How can a small protein grip a surface that is oily in places, polar in others, and partly built from side chains as short as alanine? That is the problem at this site on (d)CMP kinase from an Alphaproteobacteria bacterium, where an alanine-rich helix lies beside a largely hydrophobic strand, with charged residues nearby.

The target sequence is: MKKPIITIAGSLGSGKSSTARAVAAALGFRHFSSGDLFRQLAVERGESIEAMNISAEVQRDIDLKVDNLLQEMYRTDDKLVIDSRMAWHWMPESFKVFLVLDPDTAAARIFGDLQGKGRLSEDATSIEEVRASIDRRFASEQKRYAALYGVNATDLLNFDIVVNTKHNDLKTVTAIVCAAYRAWQADDTN

The starting minibinder, 63 residues long, is: MSELEKKFEKLFKLARKLEKKVKTPEDLEKYKEPYEEVKKFYKSVGVKFDLDSFIKELKEALK

Structure prediction before any mutation:
Amino acid sequence: MKKPIITIAGSLGSGKSSTARAVAAALGFRHFSSGDLFRQLAVERGESIEAMNISAEVQRDIDLKVDNLLQEMYRTDDKLVIDSRMAWHWMPESFKVFLVLDPDTAAARIFGDLQGKGRLSEDATSIEEVRASIDRRFASEQKRYAALYGVNATDLLNFDIVVNTKHNDLKTVTAIVCAAYRAWQADDTN
Amino acid sequence: MSELEKKFEKLFKLARKLEKKVKTPEDLEKYKEPYEEVKKFYKSVGVKFDLDSFIKELKEALK
């Protein structure tokens, strides 16, 4: 049975959080970010958010807590837009969105964001280093997801819709997701 | 709801109807015009069209 919940996964730099926020606003839903929860839990354990070279043990503990909260929200709440790489797994009756962006464009967008925030001066960062970091994070995450959950998180068949964000601005991506969600939700009423 | 969103919603609803109706190559021919409309729409907005995957599998099975 379909629930009024949208899960938004996506490749790094694809605009997952911005899209989730905009979709939530457009639908009158609440936005929830698993990345924000991860950060909050890391702070509670006394970890530095800026230097998140946390041990594998601490990472696993936080992942389990995030997973437990997502499952509880799924049982007890509705009208949610959740930006998360894995919420689709825990919320099977949600409308599951994947935002895709090629790694080169993603690196350029992330590098530009770092320049705008002035963070490049703290860590001498080039676009090539950002690109390499994207590849390392992707590989590490896929290994972790396969080990912990037994899934191929890169299988696009896991999702109800896959949207390429390279040539679409935030307004257009938001309209696509909202329209696709409404069509998906209405389908059960026939 | 914006006019853009309304237009997209109509096309997504059509896509979901086609997904349910097109089971055979004969069905594809019957719904060719709306199928091509949805395909053009998905390409223009960068959305993967699940019906393409189904039709591809069906065409391979019939070779």
């Amino acid at each position: 049975m379909k629930k009024p919940i949208i899960t938004i996964a996506g490749s790094l730099g694809s605009g997952k959080s911005s899209t989730a926020r905009a979709v939530a606003a457009a639908l009158g839903f609440r936005h929830f970010s698993s990345g924000d929860l991860f950060r909050q839990l890391a702070v509670e354990r006394g970890e530095s958010i800026e230097a998140m070279n946390i041990s594998a043990e601490v990472q696993r503990d936080i992942d389990l807590k995030v997973d437990n909260l997502l499952q509880e929200m799924y049982r007890t709440d509705d009208k949610l837009v959740i930006d998360s790489r894995m919420a689709w797994h825990w919320m099977p009756e949600s409308f599951k969105v994947f935002l895709v962006l090629d790694p080169d464009t993603a690196a350029a967008r992330i590098f530009g964001d770092l320049q705008g925030k002035g963070r490049l001066s703290e860590d001498a960062t080039s676009i090539e280093e950002v690109r390499a970091s994207i590849d390392r994070r992707f590989a590490s995450e896929q290994k972790r997801y396969a080990a912990l959950y037994g899934v191929n998180a890169t299988d696009l068949l896991n999702f109800d819709i896959v949207v390429n964000t390279k040539h679409n601005d935030l307004k257009t991506v938001t309209a696509i997701v909202c329209a696709a969600y409404r069509a998906w939700q209405a389908d059960d009423t026939n | 709801m914006s006019e853009l969103e309304k237009k997209f919603e109509k096309l997504f609803k059509l896509a979901r109807k086609l997904e349910k109706k097109v089971k055979t190559p004969e069905d594809l021919e019957k719904y060719k015009e709306p199928y091509e409309e949805v395909k053009k729409f998905y390409k223009s907005v960068g959305v993967k069209f699940d019906l393409d995957s189904f039709i591809k599998e069906l065409k391979e099975a019939l070779k």

Every structure and every effect on binding here comes from computation, not experiment. Each step swaps binder residues in the current lead, initially the starting design, and is judged against it.

## Step 1: Positions 5 and 20

What does p.Glu5Asp/p.Lys20Gly do? Predicted binding is greatly reduced. In the binder's first helix, Glu5 forms a salt bridge with target Arg182, and Lys20 with target Asp187. The variant cannot be placed reliably, so we can only infer that aspartate's shorter reach, or glycine's flexibility and lack of charge, is costly.

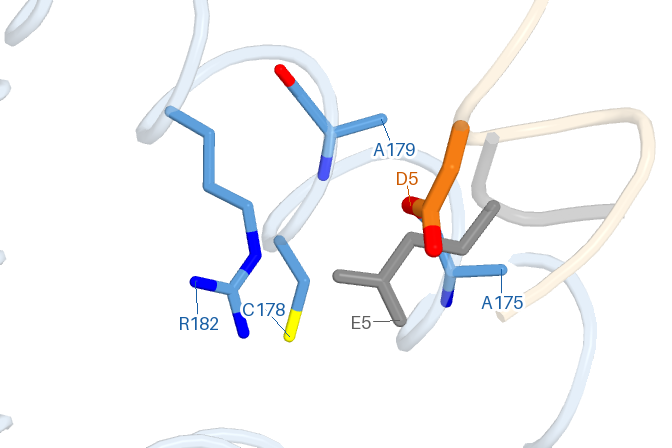
Binder swap p.Glu5Asp, overlaid on the earlier pose, with the old side chain gray, the new one orange, and target residues including Cys178 and Arg182 blue. The close-ups each come from a single predicted structure, whose polar contacts are dashed; a bond that most other predictions lack is treated as absent in the text.

## Step 2: Positions 12 and 61

How about p.Phe12Tyr/p.Ala61Leu? It ranks far lower. Binder Phe12, in the first helix, nestles among target Ile161, Ile176, Ala179 and Ala180, while Ala61, in the binder's third helix, makes no lasting contact. The variant's placement is uncertain, and neither swap can be blamed alone.

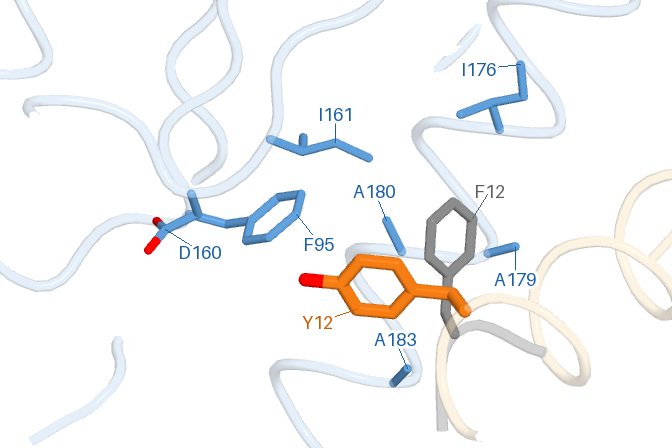
Binder swap p.Phe12Tyr near target Ile161, Ile176 and Ala180.

## Step 3: Positions 1, 13, 46 and 48

What follows from p.Met1His/p.Lys13Val/p.Gly46Tyr/p.Lys48Leu? A much poorer predicted binder, with no dependable pose. Originally, binder Met1 and Lys13 touch target Arg182 and Ala183, while binder loop residues Gly46 and Lys48 hydrogen-bond, backbone to backbone, with target Asn164 and Val162. That pairing may need glycine's flexibility, though nothing isolates it.

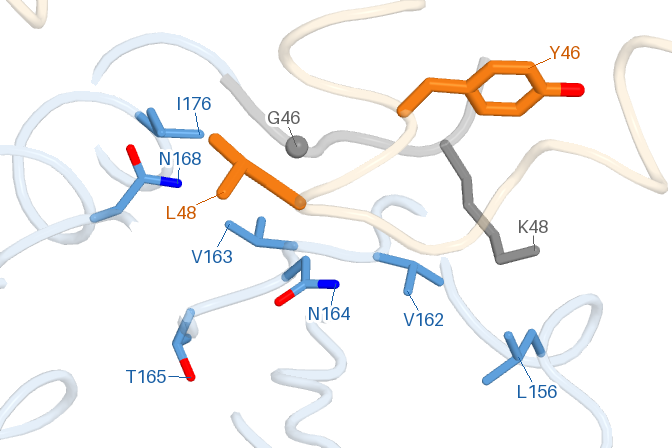
Binder swaps p.Gly46Tyr/p.Lys48Leu, overlaid on the earlier pose, beside target Val162 and Asn164.

## Step 4: Positions 1 and 45

Where does p.Met1Ala/p.Val45Leu land? It ranks lower. Binder Met1 rests against target Arg182, and Val45, in the binder's second helix, touches target Ile176 and hydrogen-bonds through its backbone to target Asn168. Lost methionine packing or leucine's different shape could matter, but the new contacts are unresolved.

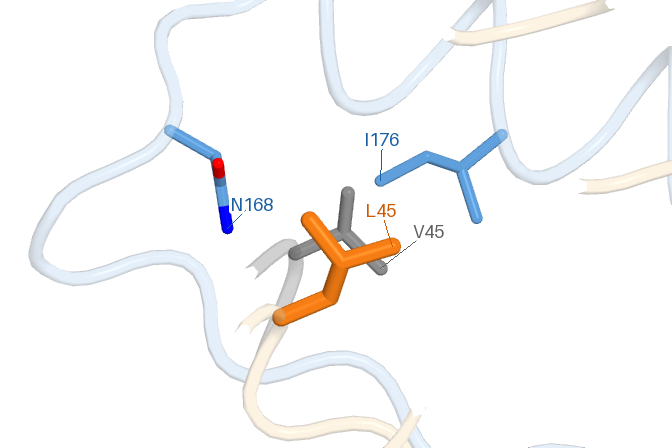
Binder swap p.Val45Leu near target Asn168 and Ile176.

## Step 5: Positions 5 and 45

What would you expect of p.Glu5Asn/p.Val45Thr? Predicted binding is sharply reduced, with no settled pose. Asparagine lacks the charge that pairs with target Arg182, and threonine brings a hydroxyl to a position facing oily target Ile176. Either could contribute.

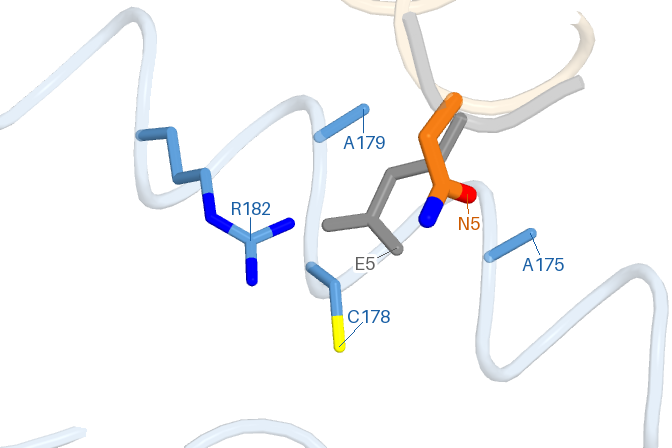
Binder swap p.Glu5Asn near target Cys178 and Arg182.

## Step 6: Positions 5 and 16

Does p.Glu5Arg/p.Arg16Gln help or hurt? It is expected to hurt badly, so the starting design remains the current lead. Binder Arg16 lies along target Ala183 and Trp184 and pairs with Asp187, although near target Lys2's like charge. No trustworthy pose emerges, but glutamine cannot keep that salt bridge, and binder Arg5 might repel target Arg182.

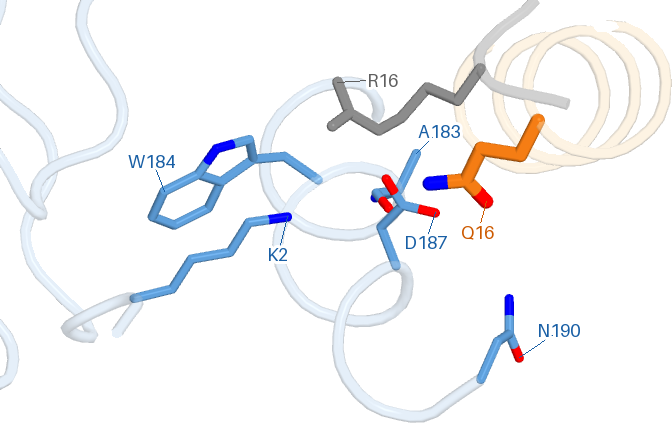
Binder swap p.Arg16Gln, overlaid on the earlier pose, near target Lys2, Trp184 and Asp187.

## Step 7: Positions 8, 9, 20 and 48

What follows from p.Phe8Met/p.Glu9Ile/p.Lys20Arg/p.Lys48Trp? Predicted binding is greatly improved, and this becomes the current lead.

In the binder's first helix, Met8 meets target Ile176 and Ala179, where phenylalanine meets Ala175 and Ile176. Binder Ile9 keeps glutamate's contact with target Ala179 and trades Arg182 for Ala183, laying hydrocarbon over both alanines. Binder Trp48 retains lysine's packing and backbone bond with target Val162, and its broad ring also reaches Leu156 and Leu157.

Meanwhile, binder Arg20 only grazes target Asp187 and Thr189, giving up the salt bridge, and binder Arg16 leaves target Ala183. Better hydrophobic coverage plausibly outweighs these losses, but the credit belongs to the set.

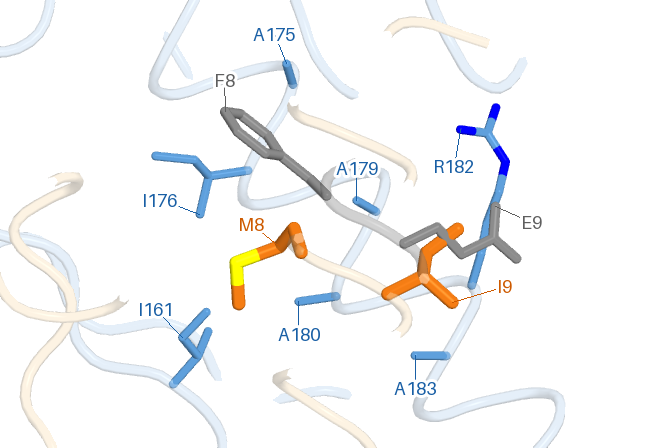
Binder swaps p.Phe8Met/p.Glu9Ile near target Ile176, Ala179 and Ala183.

## Step 8: Positions 8 and 50

How does p.Met8Phe/p.Asp50Ala fare? It ranks far lower and cannot be positioned with confidence. Binder Met8 fits against target Ile176 and Ala179, while binder Asp50 merely brushes target Leu157. A rigid ring may no longer fit, or aspartate may stabilize the start of the binder's third helix.

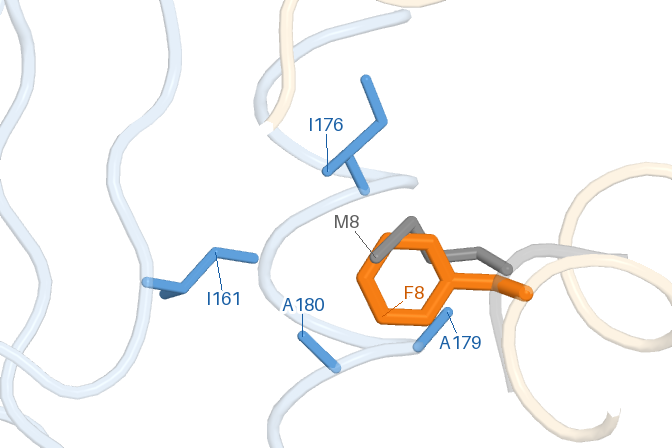
Binder swap p.Met8Phe near target Ile176 and Ala179.

## Step 9: Positions 12 and 53

And p.Phe12Tyr/p.Ser53Gln? It is a better predicted binder, and both swaps are kept. By now binder Phe12 sits among target Phe95, Ile161, Ala180, Ala183 and Trp184. Tyrosine keeps all but Ile161 and adds a hydrogen bond to target Asp160's backbone. Binder position 53 has no persistent contact before or after, so the new bond is a plausible, unproven cause.

The same tyrosine appears in the far lower-ranked variant of step 2. Both the ring's surroundings and its companion swap differ there, so context seems to matter.

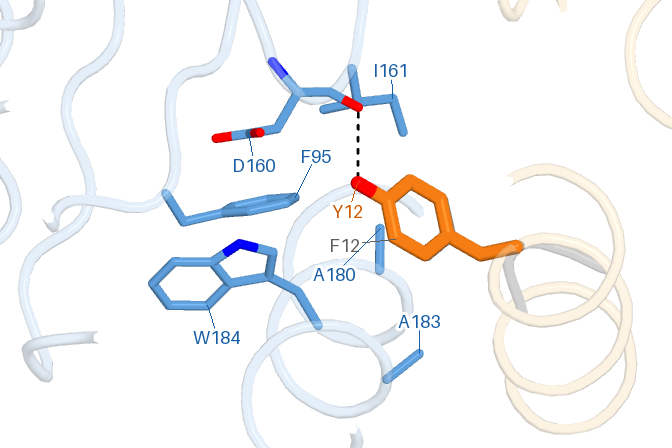
Binder swap p.Phe12Tyr near target Phe95, Asp160 and Trp184.

## Step 10: Positions 4 and 49

What happens with p.Leu4Phe/p.Phe49Thr? Predicted binding is strongly reduced, and the pose is uncertain. Binder Leu4 only skims target Thr172 and Ala175, and Phe49, in the binder's loop, has no regular target partner. These contacts do not explain the drop.

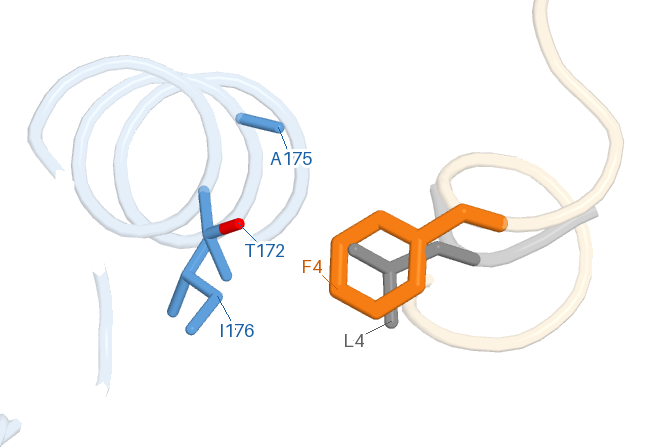
Binder swap p.Leu4Phe near target Thr172 and Ala175.

## Step 11: Positions 12 and 16

Which way does p.Tyr12Glu/p.Arg16Tyr go? It is expected to hurt severely. Binder Tyr12 fills a hydrophobic hollow by target Phe95 and Trp184, whereas binder Arg16 now has only fleeting contact with target Asp160. Exchanging the ring for a charge in that hollow is a likely cost, though there is no reliable pose to check.

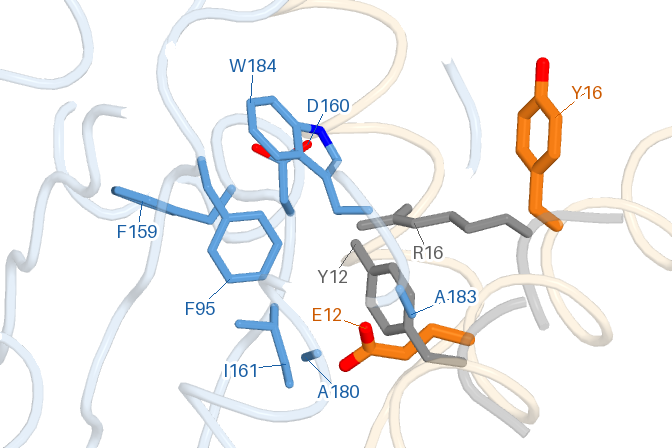
Binder swaps p.Tyr12Glu/p.Arg16Tyr, overlaid on the earlier pose, near target Phe95, Asp160 and Trp184.

## Step 12: Positions 42 and 49

What about p.Tyr42Phe/p.Phe49Thr? It ranks higher and becomes the current lead. Position 42, in the binder's second helix, makes no lasting target contact either way, but binder Thr49 now touches target Ile161, perhaps through its methyl group. Binder Val47 gains target Ile176, and binder Gln53 takes over target Leu157 from Trp48, suggesting that the loop resettles. Since Thr49 also appears in step 10, it is no guarantee of improvement.

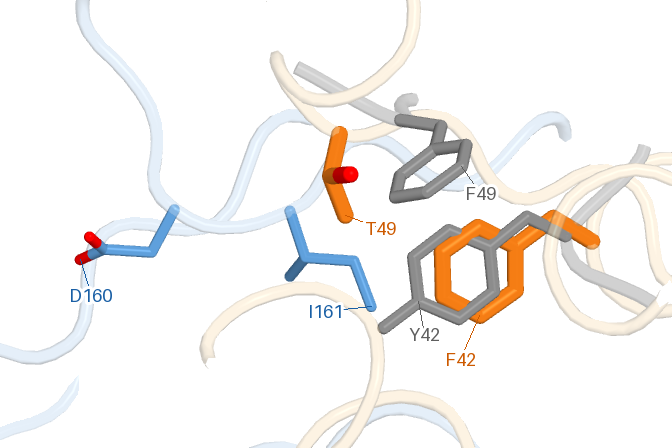
Binder swaps p.Tyr42Phe/p.Phe49Thr, with the old binder overlaid on the new pose, and target Asp160 and Ile161.

## Step 13: Positions 9, 16, 20 and 48

How does p.Ile9Phe/p.Arg16Ala/p.Arg20Tyr/p.Trp48Phe compare? It is a far poorer predicted binder, with no clear placement. In the current lead, Ile9 covers target Ala179 and Ala183, Arg16 hydrogen-bonds to target Asp160's backbone, Arg20 forms a salt bridge with target Asp187, and Trp48 lies against target Leu156 and Val162. Removing both arginines while reshaping the packing may disturb too much.

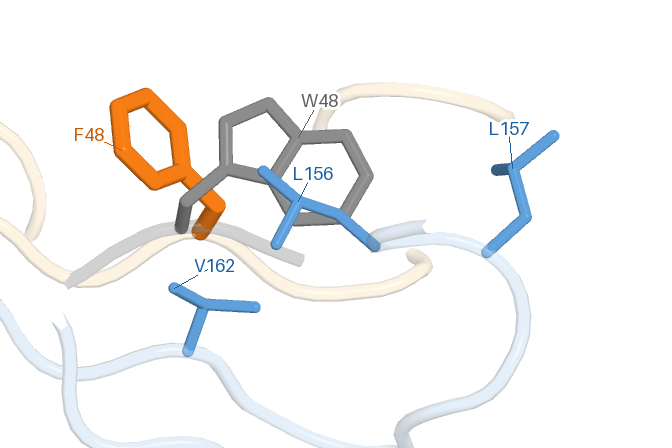
Binder swap p.Trp48Phe near target Leu156, Leu157 and Val162.

## Step 14: Positions 45 and 48

Where would you put p.Val45Phe/p.Trp48Met? It ranks far lower, and its pose is unresolved. The bonds from binder Val45 to target Asn168 and binder Trp48 to target Val162 use the binder's backbone, so could in principle survive. Phenylalanine may crowd its neighbours, however, or methionine may cover target Leu156 less well.

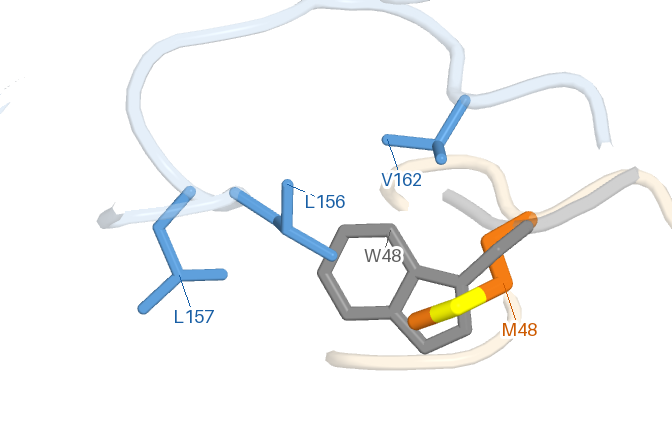
Binder swap p.Trp48Met near target Leu156, Leu157 and Val162.

## Step 15: Positions 12 and 49

What does p.Tyr12Phe/p.Thr49Phe do? Predicted binding is greatly reduced, and neither swap is kept. Binder Phe12 loses the bond to target Asp160 and contact with Phe95, Ala183 and Trp184, returning to its starting neighbours. Binder Arg16 also loses target Asp160, settling against Trp184 and Asp187, near the target's positive Lys2, and binder Glu5 leaves target Ala179. Binder Phe49 still touches target Ile161, so the missing hydroxyl is the likelier cause, though it is not isolated.

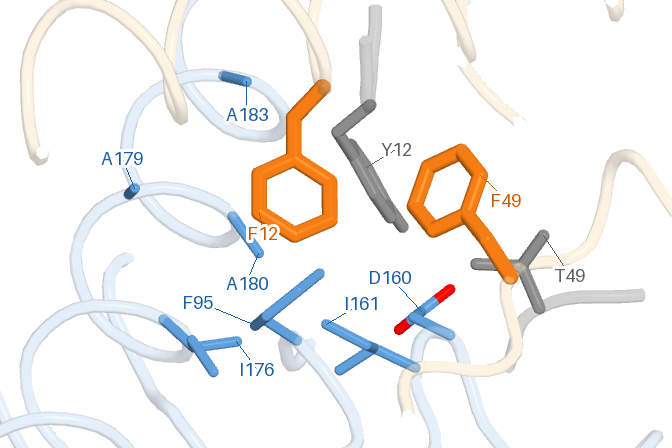
Binder swaps p.Tyr12Phe/p.Thr49Phe near target Phe95, Asp160 and Ile161.

## What this target wants

The best design comes from step 12, carrying the swaps of steps 7 and 9 too. It ranks far higher than the start, and its interface is confidently predicted.

Its sequence is: MSELEKKMIKLYKLARKLERKVKTPEDLEKYKEPYEEVKKFFKSVGVWTDLDQFIKELKEALK

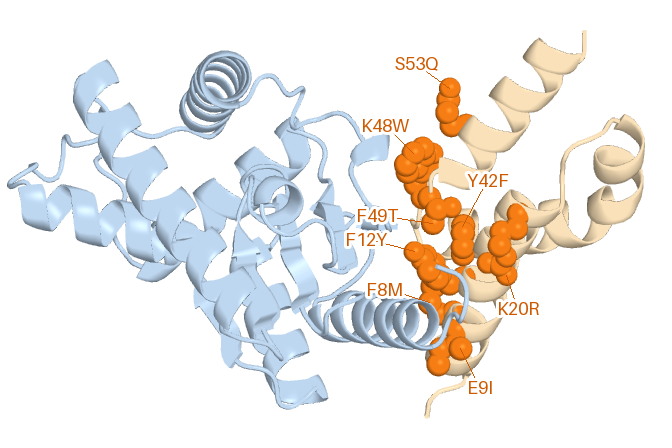
The final complex, with the target pale blue, the binder pale orange, and side chains that differ from the start as orange spheres.

Along the binder's first helix, the predictions favor nonaromatic hydrophobic residues, Met8 and Ile9, over target Ile176, Ala179 and Ala183. They favor tyrosine at binder position 12, its ring by target Phe95 and Trp184 and its hydroxyl reaching Asp160's backbone. Long, positive side chains at binder positions 16 and 20 suit that backbone and target Asp187, respectively.

Along the target strand, they favor backbone bonds from binder Val45, Gly46 and Trp48 to target Asn168, Asn164 and Val162. A broad ring at binder position 48 covers target Leu156, while compact, branched Val47 and Thr49 meet target Ile161.

The predictions disfavor variants with a charge at binder position 12, added bulk at 45 or 46, a smaller replacement for Trp48, or substitutions for Glu5 or Arg16. Every swap comes with companions, so these preferences hold for the combinations tried and may shift in another setting.